The starting design was a 71-residue minibinder directed at a DUF4087 domain-containing protein from Rhizobiaceae.

Target: MKTIRLALAALIGLGASSALAAPENRCGWVMNPTPGNWYLLDRDGDWTLSEQGSENEALGMENIGDISAGDYVASNGNYGYACGCMKVEADHAAKRITAVYSFSQKKISQCSKDKSLPKPE

Starting design: GIKIYSKYPGSKPFTPEDFKEFDEESQKERKKIKEELKKEGKYDPKIFNKAQKEAFKKVYDKYMKRALARQ

Modelled complex:
């Protein structure tokens, strides 16, 4: 006679869809150097907002609007970078911005004078 | 600058020529969309952002299809 041992493992793999982070205000170089590629370079390094061919695009990208209509460096034709502050949801482990709630474009001088920021070029 | 162009994950099949042509076509489409919206009195930064994103995806898909066909 062979006894069958059934181990009932209650795998409570509840997806924690709890709010992962409070919104953050982040200021730095808002980069759009090539079509569809968006980054924020701030005092904490490089954050990805969007890359073409990737499924990783921040919600609310439209809130950034048109950086080329403000104070802006056209480093690649109509593409380039600006200085700005944004209210975001961030994934610190992945170094991604997952949502943009608001955006305020600043003068280039605000970022170029800030020694805590990496260089945009 | 150039380092960002060469490292994003969705662009692996692109040759340097693909990147150049894709960028140039995207530049033209972006400019065209902005001019058309302004002509029609419909320009708004958020409307432009959405419109250029959709047109840009079509340009990207065109170049991706071309790049994959070479495999």
């Amino acid at each position: 006679m062979k006894t069958i041992r059934l181990a009932l493992a209650a795998l409570i793999g509840l997806g924690a869809s709890s709010a992962l982070a409070a919104p953050e205000n982040r200021c730095g170089w808002v980069m759009n150097p090539t079509p569809g590629n968006w980054y924020l370079l701030d005092r904490d390094g490089d954050w990805t907002l969007s890359e073409q061919g990737s499924e990783n695009e921040a919600l609310g990208m439209e809130n950034i609007g048109d950086i080329s209509a403000g104070d802006y460096v056209a480093s690649n034709g109509n593409y380039g970078y600006a200085c700005g502050c944004m209210k975001v949801e961030a994934d610190h482990a992945a170094k991604r911005i997952t949502a943009v709630y608001s955006f305020s474009q600043k003068k280039i001088s605000q970022c170029s004078k800030d020694k805590s920021l990496p260089k945009p070029e | 600058g150039i380092k960002i162009y060469s490292k994003y994950p969705g662009s692996k099949p692109f040759t340097p020529e693909d990147f150049k042509e894709f960028d140039e076509e995207s530049q033209k489409e972006r400019k065209k969309i902005k001019e058309e919206l302004k002509k029609e009195g419909k320009y708004d930064p958020k409307i432009f952002n959405k419109a250029q994103k959709e047109a840009f995806k079509k340009v990207y898909d065109k170049y991706m299809k071309r790049a994959l066909a070479r495999q």

All structures and outcomes here were computed, and none was measured.

The binder's N-terminal loop lay against target Pro33, Tyr39 and Glu51. Its first helix met the target loop from Asn76 to Tyr79, and its second helix ran past target Gly65, Glu57 and Gln52. Binder Arg30, Lys34, Tyr43 and Phe48 converged on target Asp66.

## Gly10→Asn and Asp23→Gln

In prediction, the Gly10→Asn, Asp23→Gln variant looked like a far worse binder than the starting design. Loop residue Gly10 had only grazed the target, while Asp23 in the first helix had hydrogen-bonded to target Asn76. The variant could not be placed reliably, so the cause remained unclear.

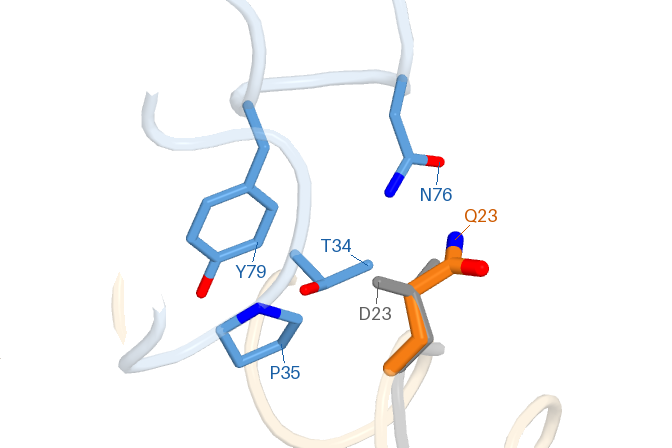
Asp23→Gln overlaid on the earlier pose, with the old side chain gray, the new one orange, and target Thr34, Pro35, Asn76 and Tyr79 blue. Throughout, dashed lines are the polar contacts of just the one model drawn; the discussion ignores those that don't recur across predictions.

## Pro45→Arg

The Pro45→Arg variant was predicted to bind far worse. Pro45, early in the second helix, had rested on target Gly65. Arginine instead formed a salt bridge with target Asp46 and touched target Tyr39 and Leu41, in a different binding pose. A new salt bridge need not compensate for a rearranged interface.

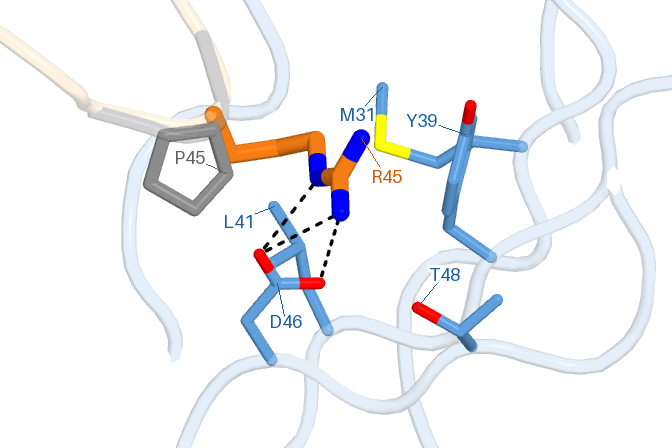
Pro45→Arg near target Tyr39, Leu41 and Asp46, with the old binder overlaid on the new pose.

## Tyr5→Phe and Tyr60→His

For predicted binding, Tyr5→Phe with Tyr60→His was a large step backward. Tyr5 in the N-terminal loop had contacted target Pro33, and Tyr60 in the second helix had covered target Gln52 and Gly53. No dependable pose emerged, and this variant alone could not separate the two effects.

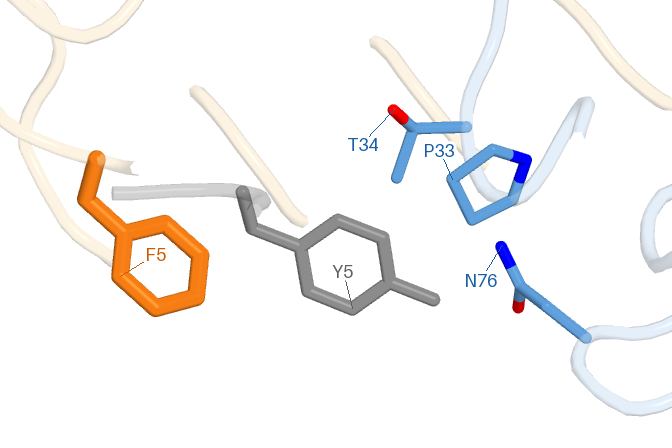
Tyr5→Phe overlaid on the earlier pose near target Pro33, Thr34 and Asn76.

## Gln27→Asp and Arg30→Lys

The Gln27→Asp, Arg30→Lys variant looked like a much weaker binder in the model. In the first helix, Gln27 had hydrogen-bonded to the backbone of target Asn76 and Asn78, and Arg30 had engaged target Asp66 and Ser68. The shorter replacements may have missed these partners, but there was no trustworthy pose to inspect.

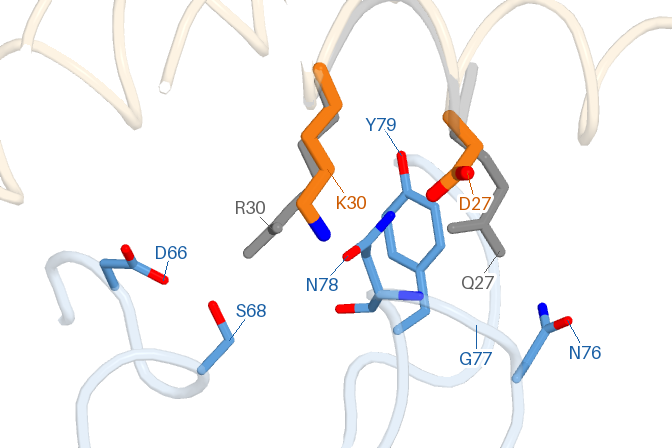
Gln27→Asp and Arg30→Lys overlaid on the earlier pose near target Asp66, Ser68, Asn76 and Asn78.

## Lys53→Arg

The Lys53→Arg variant was predicted to bind far better and became the current lead. Lys53 in the second helix had paired with target Glu57. Arginine kept that salt bridge, added another to target Glu62 and lay against target Met61, probably because its broad guanidinium group could span both carboxylates. Binder Asn49 also gained hydrogen bonds to the backbone of target Met61 and Glu62.

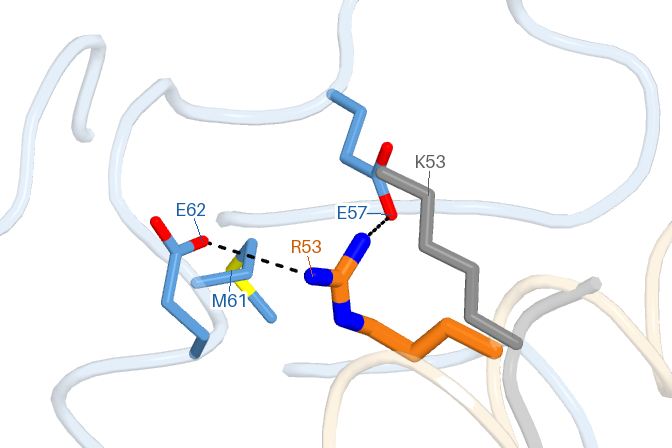
Lys53→Arg with target Glu57, Met61 and Glu62.

## Arg30→Ala and Phe56→Asp

In computed binding, Arg30→Ala with Phe56→Asp was an improvement, and both were carried forward. Alanine gave up the bonds to target Asp66 and Ser68 but still touched target Asn78. In the second helix, Phe56 had rested on target Pro35, Gly36 and Gln52; aspartate added hydrogen bonds to target Tyr79, the Gly36 backbone and, through its own backbone, Gln52. These bonds may have outweighed the losses, although neither replacement was tested alone.

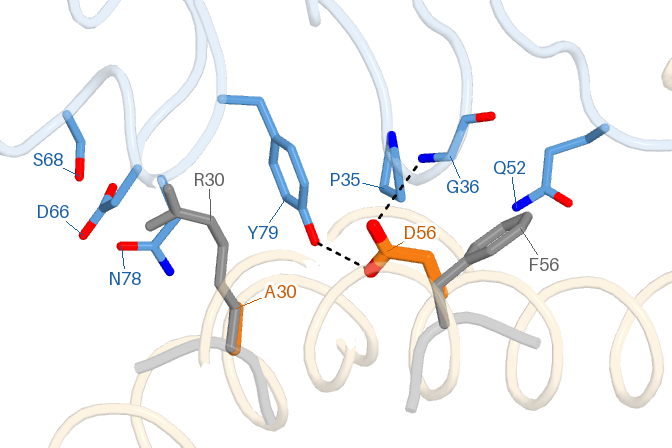
Phe56→Asp and Arg30→Ala with target Gly36, Gln52, Asp66, Asn78 and Tyr79.

## Lys31→Glu and Asn49→Trp

The Lys31→Glu, Asn49→Trp variant appeared in prediction to be a worse binder than the current lead. Glu31 in the first helix gained a hydrogen bond to target Asn78. Tryptophan in the second helix still touched target Met61, Glu62 and Gly65 but lost asparagine's hydrogen bonds to their backbone, plausibly the greater effect.

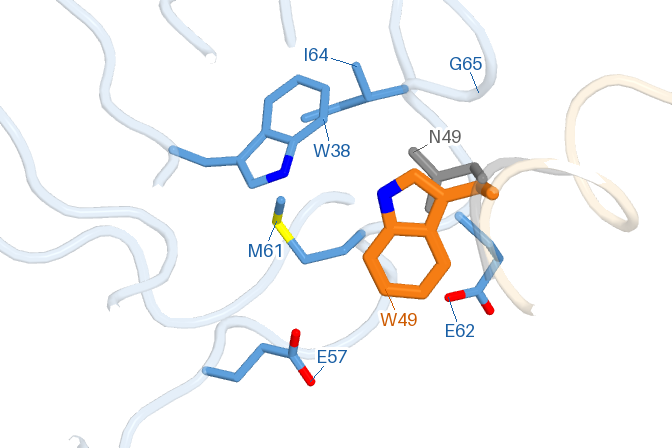
Asn49→Trp with target Met61, Glu62 and Gly65.

## Tyr43→Ile and Tyr60→Ile

The Tyr43→Ile, Tyr60→Ile variant was expected to bind far worse. Tyr43, in the loop between the helices, had hydrogen-bonded to target Asp66, and Tyr60 had lain over target Gln52 and Gly53. Isoleucine has neither hydroxyl nor ring, so either site could have suffered; the pose was too uncertain to tell.

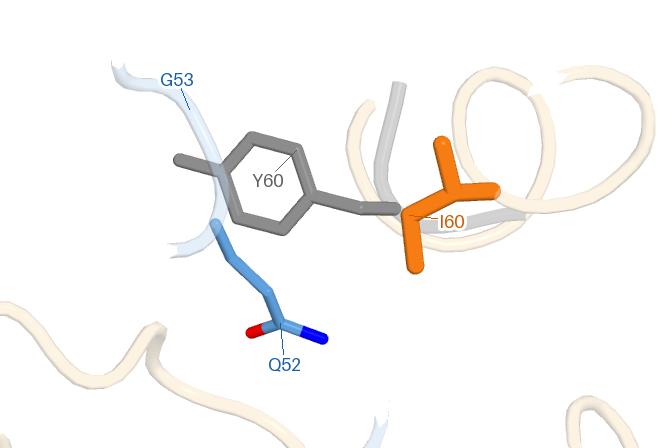
Tyr60→Ile with target Gln52 and Gly53.

## Gln52→Ile

In predicted binding, Gln52→Ile in the binder's second helix was neither a gain nor a loss. Glutamine had brushed target Asn32, Asn78 and Tyr79. Isoleucine settled against that tyrosine without evident benefit and was not retained.

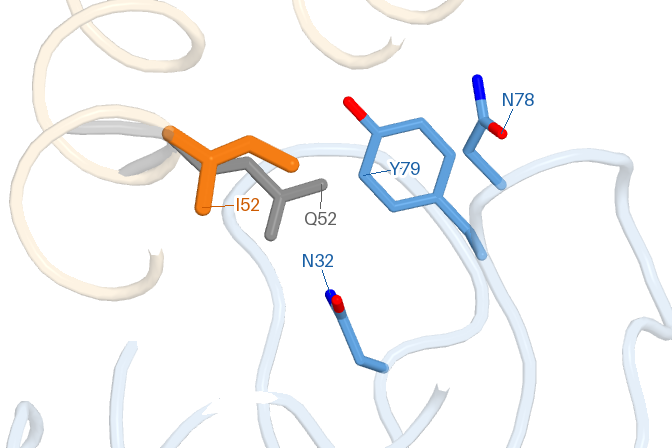
Binder Gln52→Ile with target Asn32, Asn78 and Tyr79.

## Lys46→Met

The modelled Lys46→Met variant looked like a far poorer binder than the current lead. Lys46 in the second helix had leaned on target Glu62 and hydrogen-bonded to target Asn63. Methionine is similar in length but lacks the charged amino group, which may explain why no reliable pose was found.

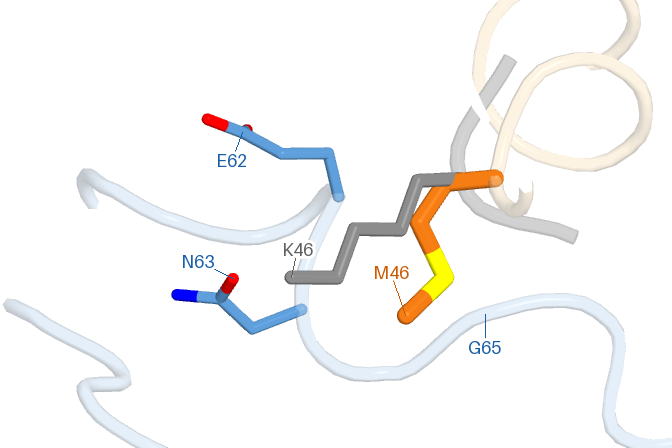
Lys46→Met with target Glu62, Asn63 and Gly65.

## Tyr60→Leu

The Tyr60→Leu variant was predicted to bind worse. Leucine kept contact with target Gln52 but lost Gly53, and binder Tyr5 and Tyr8 also lost contacts. A flat ring probably covered the target glycine better than a branched side chain could.

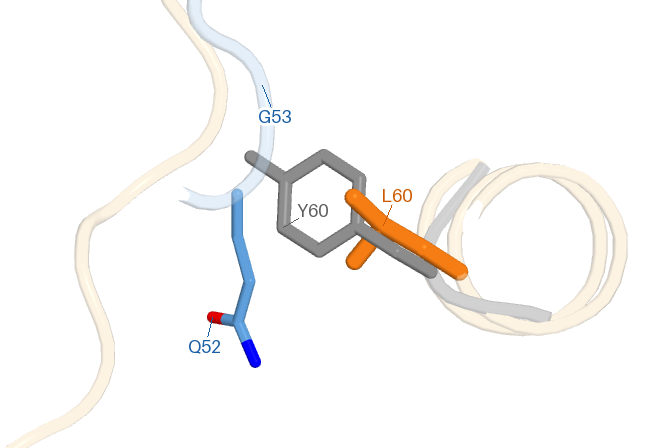
Tyr60→Leu with target Gln52 and Gly53.

## Gly1→Tyr and Arg53→His

Gly1→Tyr with Arg53→His brought neither gain nor loss in computed binding, so the current lead stood. Histidine exchanged the salt bridges to target Glu57 and Glu62 for hydrogen bonds to target Ser50 and Glu57. The binder's previously unengaged first residue now reached target Met31, Pro33, Ser75 and Glu121. Gains and losses may have cancelled.

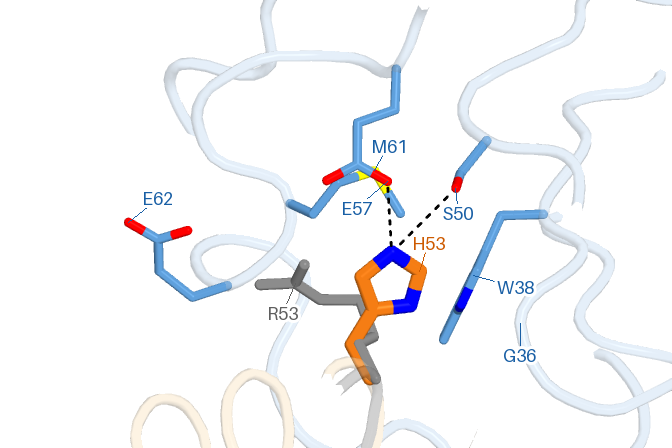
Arg53→His with target Ser50, Glu57 and Glu62.

## Tyr43→Val

The Tyr43→Val variant looked like a far worse binder in prediction. Valine lost the hydrogen bond to target Asp66 and made no lasting contact of its own. As the only replacement, it suggested that tyrosine's reach and hydroxyl mattered here.

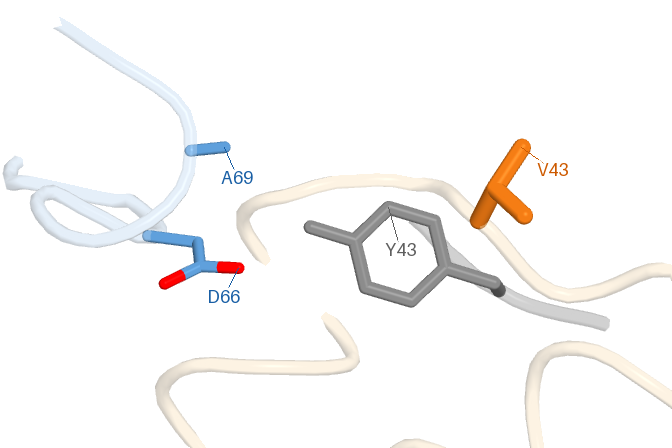
Tyr43→Val with target Asp66 and Ala69.

## Gln52→Met

The Gln52→Met variant was predicted to bind about as well as the current lead and was not kept. Like glutamine, methionine only skimmed the target, near Asn32, Trp38 and Tyr79, consistent with a peripheral position.

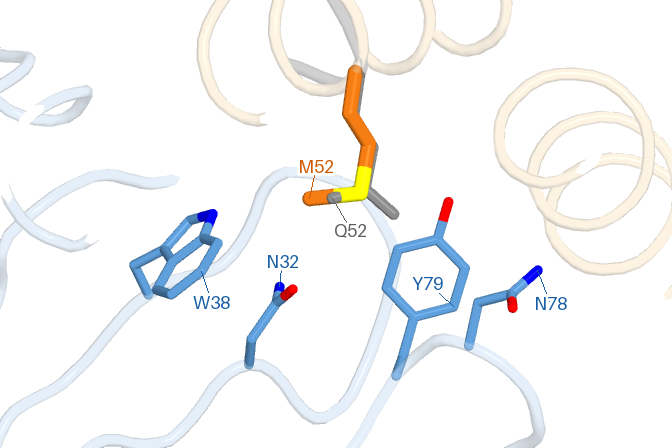
Binder Gln52→Met with target Asn32, Trp38, Asn78 and Tyr79.

## Tyr43→Val and Phe48→His

For modelled binding, Tyr43→Val with Phe48→His was a major setback. Tyr43 and second-helix Phe48 had both contacted target Asp66, and without them the binder found no convincing placement. Valine alone had already been very damaging, so histidine's share was uncertain.

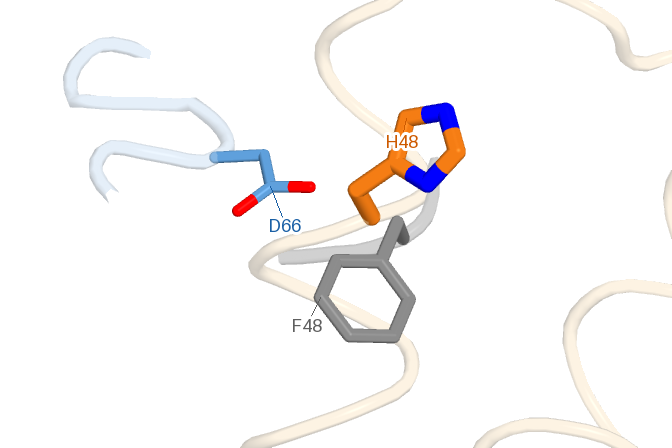
Phe48→His with target Asp66.

## Tyr5→Phe

In prediction, the Tyr5→Phe variant looked like neither a better nor a worse binder, and the current lead was kept. Phenylalanine preserved the contacts with target Met31, Pro33 and Tyr39 and added Leu41, so the hydroxyl seemed dispensable. This pointed to Tyr60→His as the likelier cause of the earlier paired loss, although the lead had since changed.

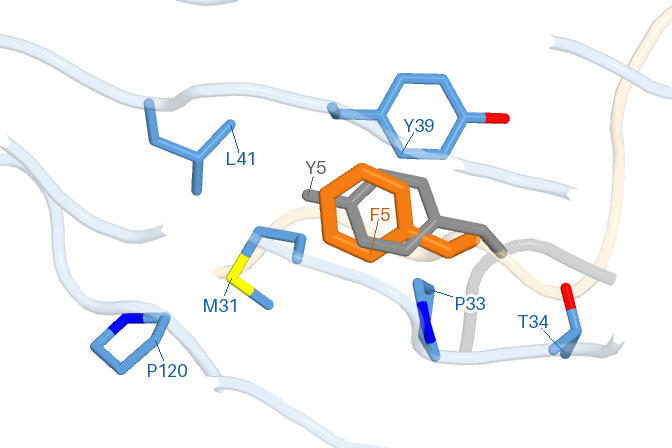
Tyr5→Phe with target Met31, Pro33, Tyr39 and Leu41.

## The final design and the target's preferences

The best design combined Arg30→Ala, Lys53→Arg and Phe56→Asp. It was predicted to bind far better than the start, with a confidently modelled interface.

Final design: GIKIYSKYPGSKPFTPEDFKEFDEESQKEAKKIKEELKKEGKYDPKIFNKAQREADKKVYDKYMKRALARQ

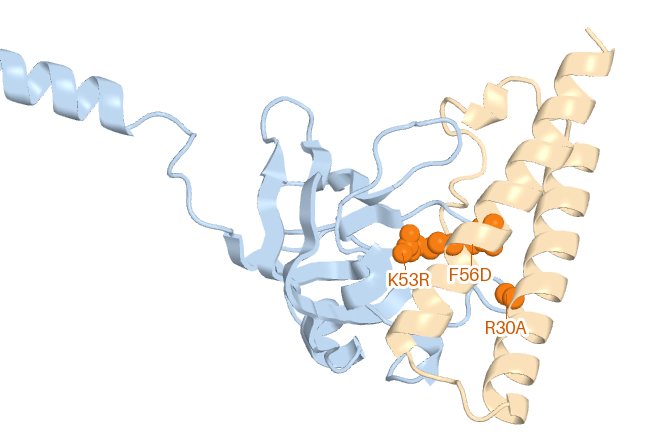
The final complex, with the target pale blue, the binder pale orange and the changed side chains as orange spheres.

The predictions favored polar partners for the acidic target stretch from Glu57 to Asp66. On the binder, these were Arg53 spanning the glutamates, Lys46 bonding to target Asn63 and Tyr43 reaching target Asp66. They also favored binder Tyr60 over target Gln52 and Gly53. Paired replacements gave less direct support to hydrogen-bonding side chains at binder Asp23, Gln27 and Asn49, and to Asp56 together with a small Ala30.

Binder position 5 accepted either tyrosine or phenylalanine, and position 52 tolerated isoleucine or methionine. The predictions argued against arginine in place of binder Pro45, and against aliphatic side chains at binder positions 43, 46 and 60.